Shaping a minibinder against a glutathione S-transferase

The target, glutathione S-transferase from Marinobacter: MILDCNDILMEITNYNGTVMWDQDSWSEFRTRRLADWMIIFEKTGQAHLLKPNEGYLLGSRLTVADIATAALFGTLVYSFPELAADLEHNAPRVSGLCQRVEDRPSIRSFLEGQRKELGKAYCGGQIERSLRDVIQ

The starting binder, 79 residues long: NVSGNNFVRPLLNVYIMIKLDLEENGDDNKDILRAVADEVEKGYKKYIRFLRKAGFDDEAEEVKDFMKKELKKIRKSLS

The predicted pose of the binder on its target:
Amino acid sequence: MILDCNDILMEITNYNGTVMWDQDSWSEFRTRRLADWMIIFEKTGQAHLLKPNEGYLLGSRLTVADIATAALFGTLVYSFPELAADLEHNAPRVSGLCQRVEDRPSIRSFLEGQRKELGKAYCGGQIERSLRDVIQ
Amino acid sequence: NVSGNNFVRPLLNVYIMIKLDLEENGDDNKDILRAVADEVEKGYKKYIRFLRKAGFDDEAEEVKDFMKKELKKIRKSLS
Repeated sequence: MILDCNDILMEITNYNGTVMWDQDSWSEFRTRRLADWMIIFEKTGQAHLLKPNEGYLLGSRLTVADIATAALFGTLVYSFPELAADLEHNAPRVSGLCQRVEDRPSIRSFLEGQRKELGKAYCGGQIERSLRDVIQ
Repeated sequence: NVSGNNFVRPLLNVYIMIKLDLEENGDDNKDILRAVADEVEKGYKKYIRFLRKAGFDDEAEEVKDFMKKELKKIRKSLS
């Protein structure tokens, strides 16, 4: 799970082996690779009876996998609000899971503080700027 | 600040959020936190290699320094 999250994060940072996003590479990544990752997590949750408003990725109990999932997709859609609709469309159960994890008291307090300090920053620099130039 | 040198934000968040949830539940499982810190370090090392391969050597050094600082704090708390 954590390794899968790491692989997704590297693809978001450098999908085609280039540093800079353009419209074509972003459109392909968003509609293929990112969507496929969202669907993989959604199907994993469905196999363990995850529902939009209850349950967890690997069963009826919260695990490290749920927290890692929220750190991946929850942080991603906060930094890039344009992707929130993508997550809801491709992975509605995972979207609900991320919200429930982020609403846990200590996690919510941390995220509120981080968002106040960092805004929507993701990785910064020229890579993030190239993405923000094309994302909508 | 948090320009292109800071991290991949979800990577560090994985560690922090897991640590906070364990602490809230009174769970002192440092073995889990060490395993997560190892994975976070691997992720940052991959990002540093990517930046160097792409010719962003200054950014790679900034990320390396940030990673070392954050992992030092993490590993000290787990000693």

The site is mostly helical. Binder helix 1 lies along a largely nonpolar surface that includes target I67, A71, T75 and F110, with R104 and S106 at one end and a loop carrying Y122 at the other. Helix 2 meets the target around M10 and V19. All structures and changes in binding described here come from calculation, not experiment. Each candidate adds substitutions to the parent, the best design so far.

1. Q: What does F7V+V36A+E59L do? A: It is predicted to weaken binding. Binder position 7 stops grazing target L118, A36 lets go of target I2, and L59 loses a faint touch on target Q126. These small losses may add up.

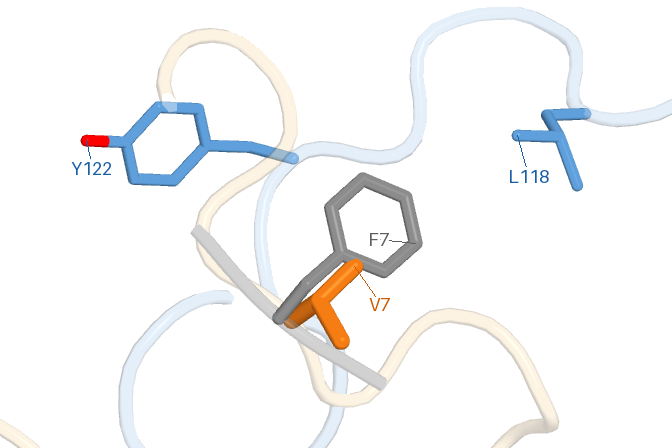
F7V near target L118 and Y122, with the old side chain gray, the new one orange and target residues blue. In every panel, a dashed line is a polar contact in that particular model; the text follows the consensus of the predictions, so the two can differ.

2. Q: How does F7A+D21A fare? A: Computed binding goes up, and this becomes the parent. Binder F7 had only brushed the target. A21 still rests on target I67, while the salt bridge to target R104 passes from binder D21 to E24. One acid may suffice there, leaving alanine to suit the nonpolar neighbor.

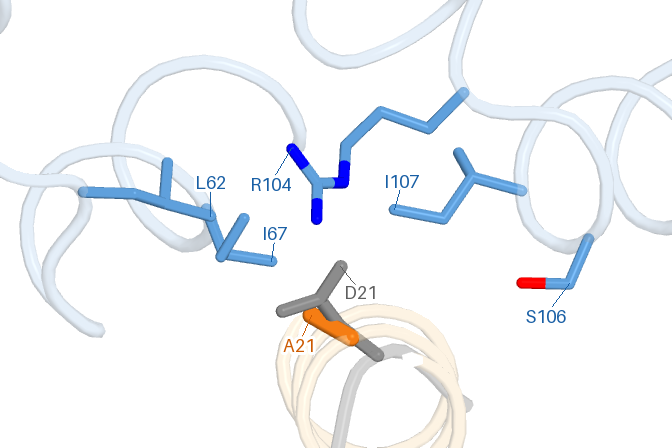
D21A beside target I67 and R104.

3. Q: What follows from Y47L+F50R in helix 2? A: The calculation disfavors it. Binder Y47, which in this parent reaches target C123 and I127, gives way to a leucine lying on target M10 and T13. R50 keeps target M10 but loses T13 and V19, perhaps because a charged group suits that patch poorly.

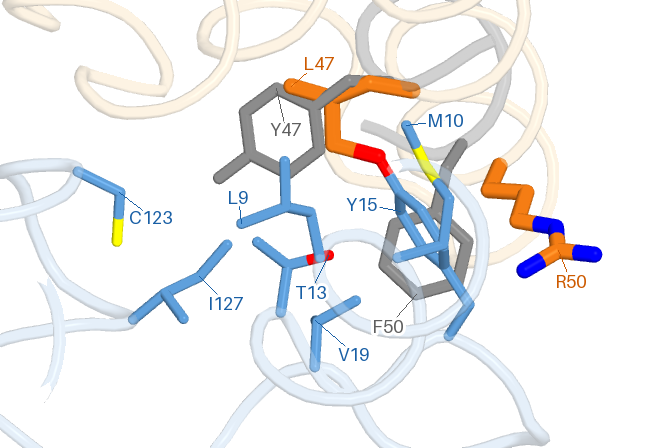
F50R and Y47L among target M10, T13, V19 and I127.

4. Q: And Y47L+A54T? A: Computed binding drops sharply. Binder position 47 again leaves target C123 and I127, and T54 only skims target V19, where alanine sat snugly. Farther away, binder R9 loses its backbone hydrogen bond to target Y122.

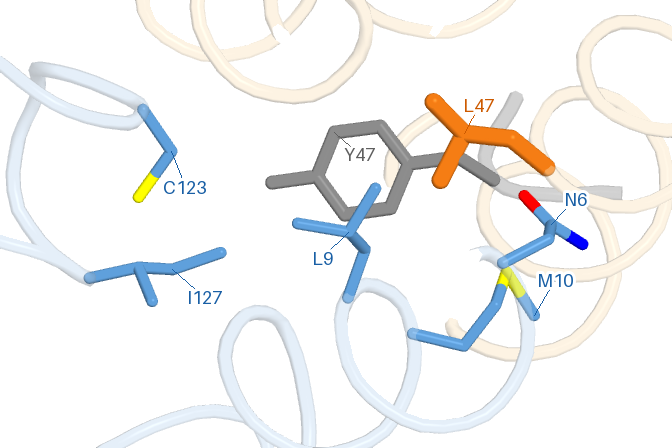
Y47L with target M10, C123 and I127.

5. Q: What comes of I18S+F50I? A: Predicted binding is about level, so the parent stays. Binder S18 loosens from target V64 and I67, and I50 retains only target M10. Neither large side chain appears essential.

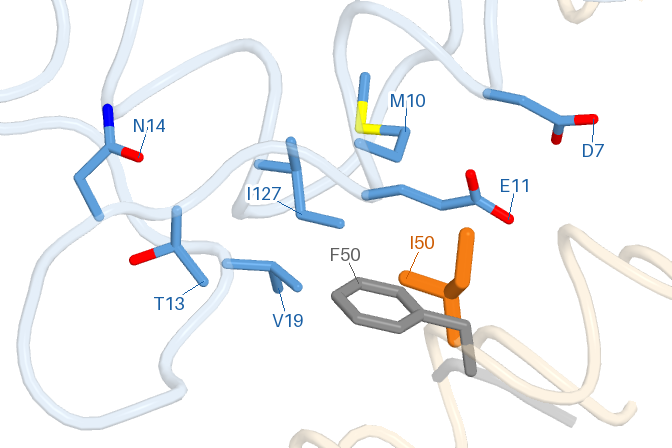
F50I near target M10, T13 and V19.

6. Q: How does I18V+E24D compare? A: The calculation finds little difference, and the parent stands. Binder V18 still covers target V64 and I67. D24, though shorter, preserves the salt bridge to target R104 and a hydrogen bond to target S106, so both swaps keep the basic chemistry.

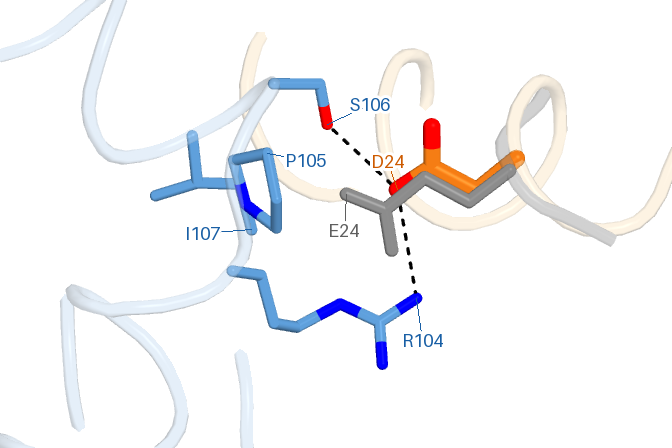
E24D facing target R104 and S106.

7. Q: What happens with V40M+L51M? A: It is strongly disfavored by the calculation. Binder position 40 has no lasting target contact either way, and M51 gives up target I127. The binder settles differently, and its R9 loses target T75 and Q114. Flexible methionines may support the original arrangement less well.

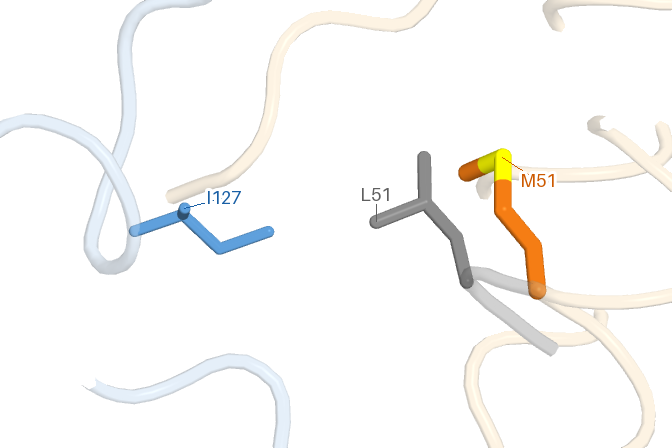
L51M near target I127.

8. Q: What does R9H+I16M+L20W do in helix 1? A: It is predicted to weaken binding greatly. Binder R9 had hydrogen-bonded to target Q114 and the backbone of G119, A121 and Y122, whereas the shorter histidine merely grazes Y122. Binder M16 and W20 keep target F110, though W20 loses target I107. The vanished arginine network is the likeliest cause.

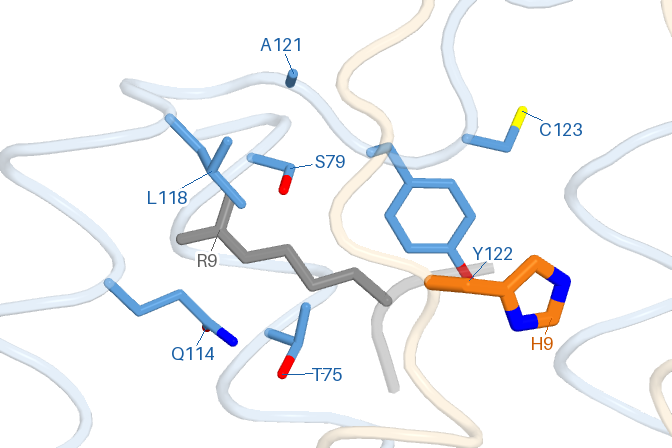
R9H among target Q114, L118, A121 and Y122.

9. Q: Where does E24A+E59F lead? A: Computed binding falls steeply. Binder A24 cannot pair with target R104 or hydrogen-bond to target S106, and F59 forfeits the hydrogen bonds to target Q126. Two polar attachments go at once, so their shares are unknown.

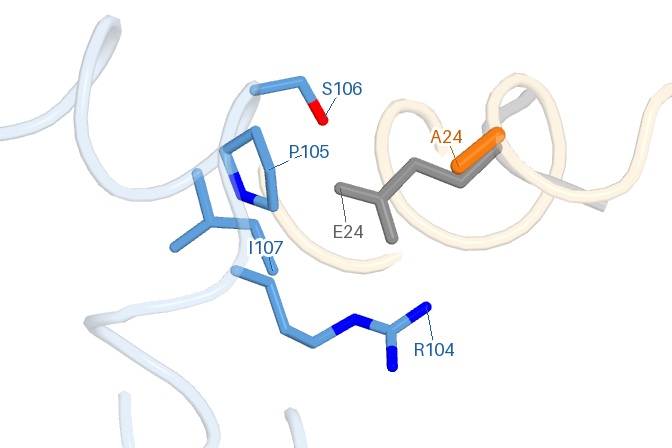
E24A opposite target R104 and S106.

10. Q: What is the effect of G4V+G43T? A: The calculation disfavors the pair. Binder V4 finds no partner, while T43 presses against target N6. The binder moves, and its R9 loses target T75 and G119. Added bulk at position 43 may nudge it out of place.

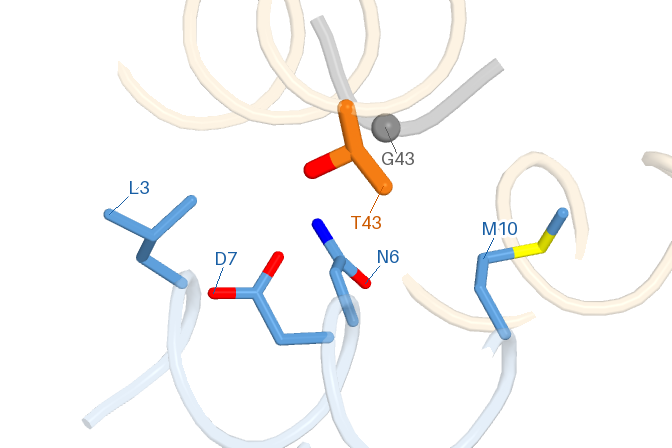
G43T next to target L3 and N6.

11. Q: What about N5K+F50Y? A: Computed binding goes down. Binder K5 abandons light contact with the target loop around C123, and Y50 trades target T13 and V19 for Y15. The binder is displaced, and its R9 no longer bonds to target Q114.

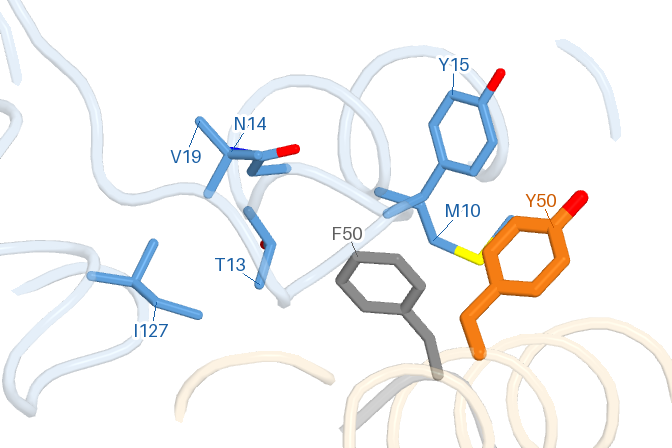
F50Y with target M10, T13, Y15 and V19.

12. Q: How does L11M+L20F+L51F turn out? A: A large loss of binding is predicted. Binder M11 gains firmer contact with target I2 and N6, but F20 loses target I107, and F51 moves from target I127 to T13. The binder sits differently, pulling its R9 from target T75 and Q114. Larger side chains need not mean a better fit.

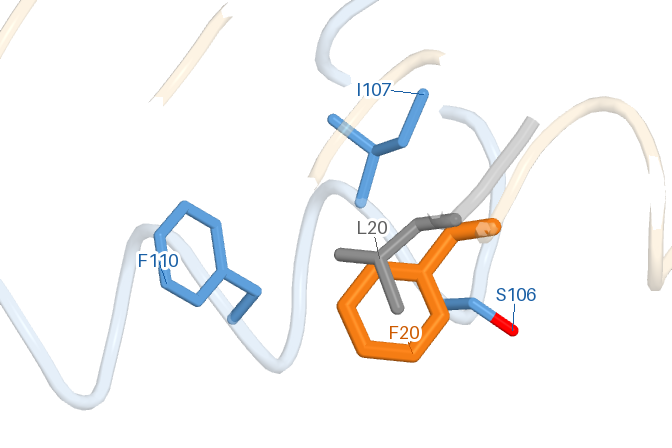
L20F against target S106, I107 and F110.

13. Q: What does E39D+Y47K bring? A: It is predicted to weaken binding. Binder D39 gains contact with target I2 and L3, and K47 hydrogen-bonds to target T13. These gains apparently fail to offset position 47 leaving target C123 and I127, and binder R9 leaving target T75 and G119.

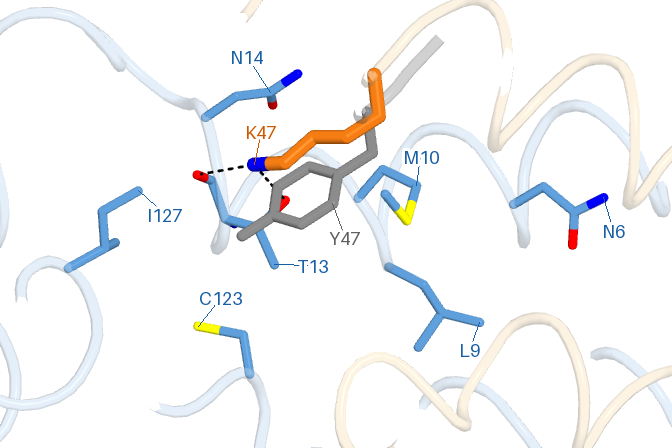
K47, from Y47K, with target M10, T13, C123 and I127.

14. Q: How does I18S+F56L fare? A: The calculation favors it, making it the new parent. Binder L56 keeps target V19 and exchanges M20 and Q126 for the nonpolar I127. Binder S18 eases off target V64, which binder V36 now meets. I18S was also in the neutral candidate 5, so F56L may be the contributor, though it is never tested alone.

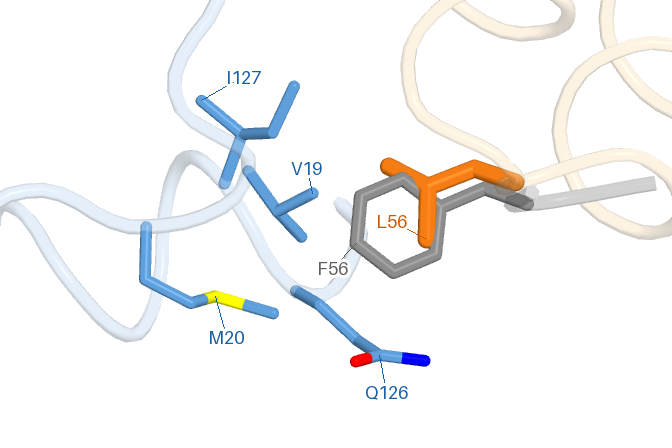
F56L among target V19, M20, Q126 and I127.

15. Q: What results from N6S+F50L? A: Computed binding hardly moves, and the parent is kept. Binder S6 forms a backbone hydrogen bond with target C123, and L50 lies on target M10 and T13 instead of N14. The new contacts bring no clear advantage.

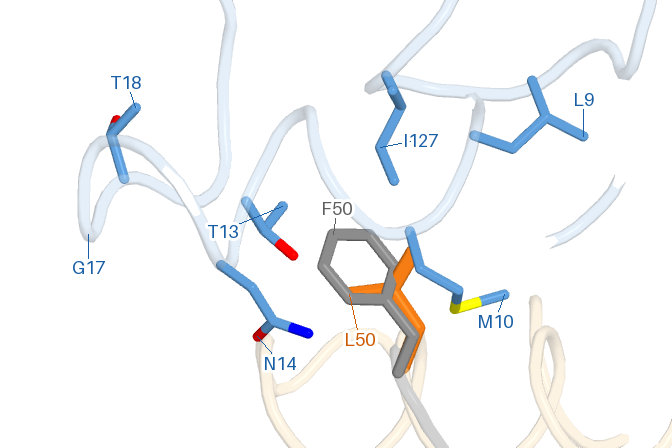
F50L near target M10, T13 and N14.

16. Q: And N6S+V8L+V14N? A: This set is predicted to strengthen binding and is carried forward. Binder V8 had only skimmed target L9, Y122 and C123, whereas L8 nestles against all three and target T13. Binder S6 meets target A121, and N14 stays on target A68. Leucine's extra reach is a plausible explanation, though the substitutions are not separated.

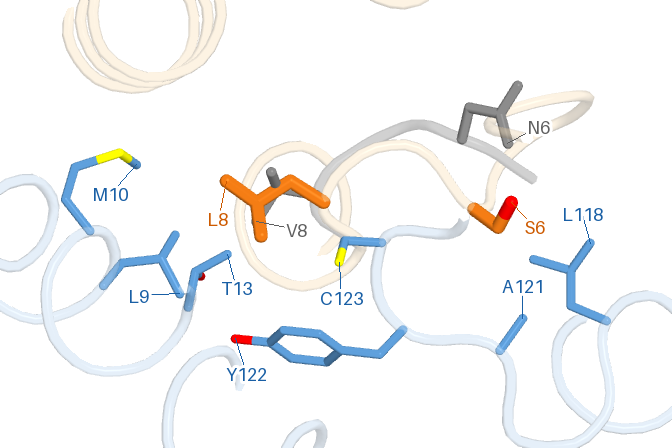
N6S and V8L by target L9, T13, A121 and Y122, with the old binder laid onto the new pose.

17. Q: What does P10F+S18V do? A: Computed binding declines. Binder F10 keeps target Y122 but swaps L9 and T75 for L72, while V18 restores contact with target V64 and I67. Valine was tolerated there in candidate 6, so suspicion falls on replacing the compact proline.

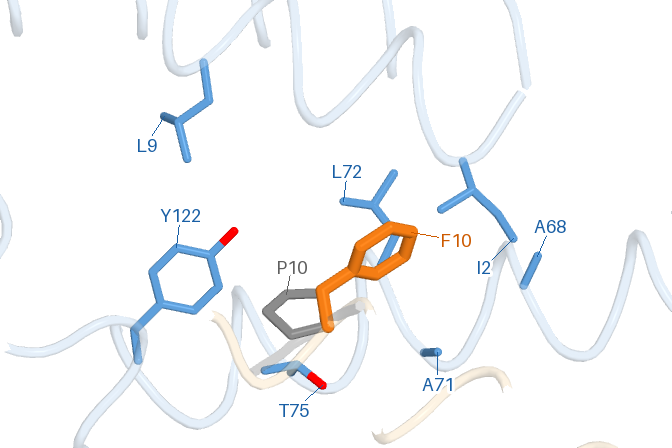
P10F among target L9, L72, T75 and Y122.

18. Q: What comes of N1L+Y47V? A: The calculation disfavors it heavily. Binder L1 loses a light touch on target G124 and G125, while V47 meets target M10 as tyrosine did. Elsewhere, binder L8 loses target Y122, and binder E59 loses target G125 and Q126. Contacts at the substituted positions do not explain so large a drop.

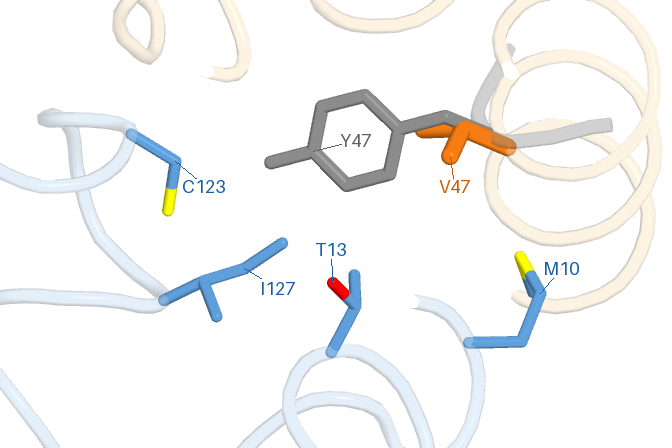
Y47V beside target M10.

19. Q: How does R9Q+L20G+L51M compare? A: It is predicted to weaken binding. Binder Q9 keeps the hydrogen bonds to the target loop's backbone but loses target Q114. G20, having no side chain, nearly vacates target S106, I107 and F110, and M51 loses a faint touch on target I127. Any of these could contribute.

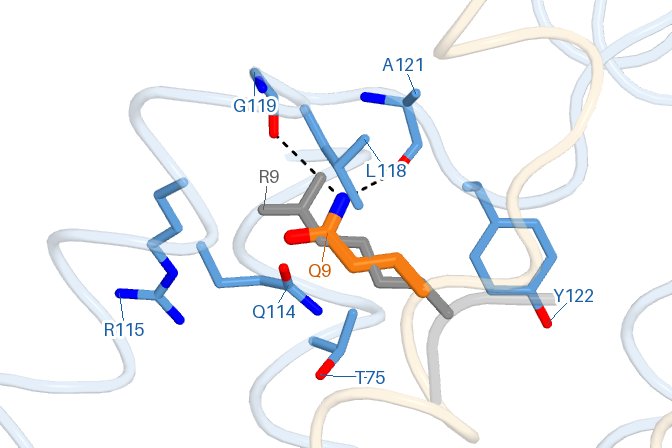
R9Q with target Q114, G119, A121 and Y122.

The best design is candidate 16, which carries N6S+F7A+V8L+V14N+I18S+D21A+F56L. Its modelled interface is confident, and it is predicted to bind far more strongly than the start.

Its sequence: NVSGNSALRPLLNNYIMSKLALEENGDDNKDILRAVADEVEKGYKKYIRFLRKAGLDDEAEEVKDFMKKELKKIRKSLS

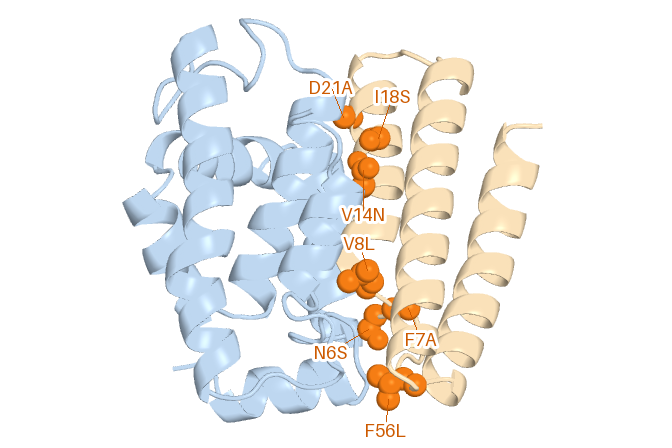
The final complex, with the target pale blue, the binder pale orange and side chains that differ from the start as orange spheres.

What does this target want? The predictions favor an interface led by helix 1 and held at both ends, although substitutions came in groups and each position's role is inferred. At one end, they favor binder R9 bonding to target Q114 and the G119 to Y122 backbone, flanked by leucine at 8 and proline at 10. At the other, they favor an acid at binder position 24, glutamate or aspartate, for target R104 and S106. In between, binder N13 hydrogen-bonds to target T75 and Q114, while nonpolar I16, M17 and L20 cover target F110. Small residues suffice at binder positions 7, 18 and 21.

Beyond helix 1, the predictions favor keeping binder Y47, L51 and E59, with leucine at 56 near target I127. Position 50 tolerates phenylalanine, leucine or isoleucine. They disfavor candidates that replace R9 or Y47, remove the acid at 24, put an aromatic residue or glycine at 20, or add bulk in a way that draws R9 from its partners.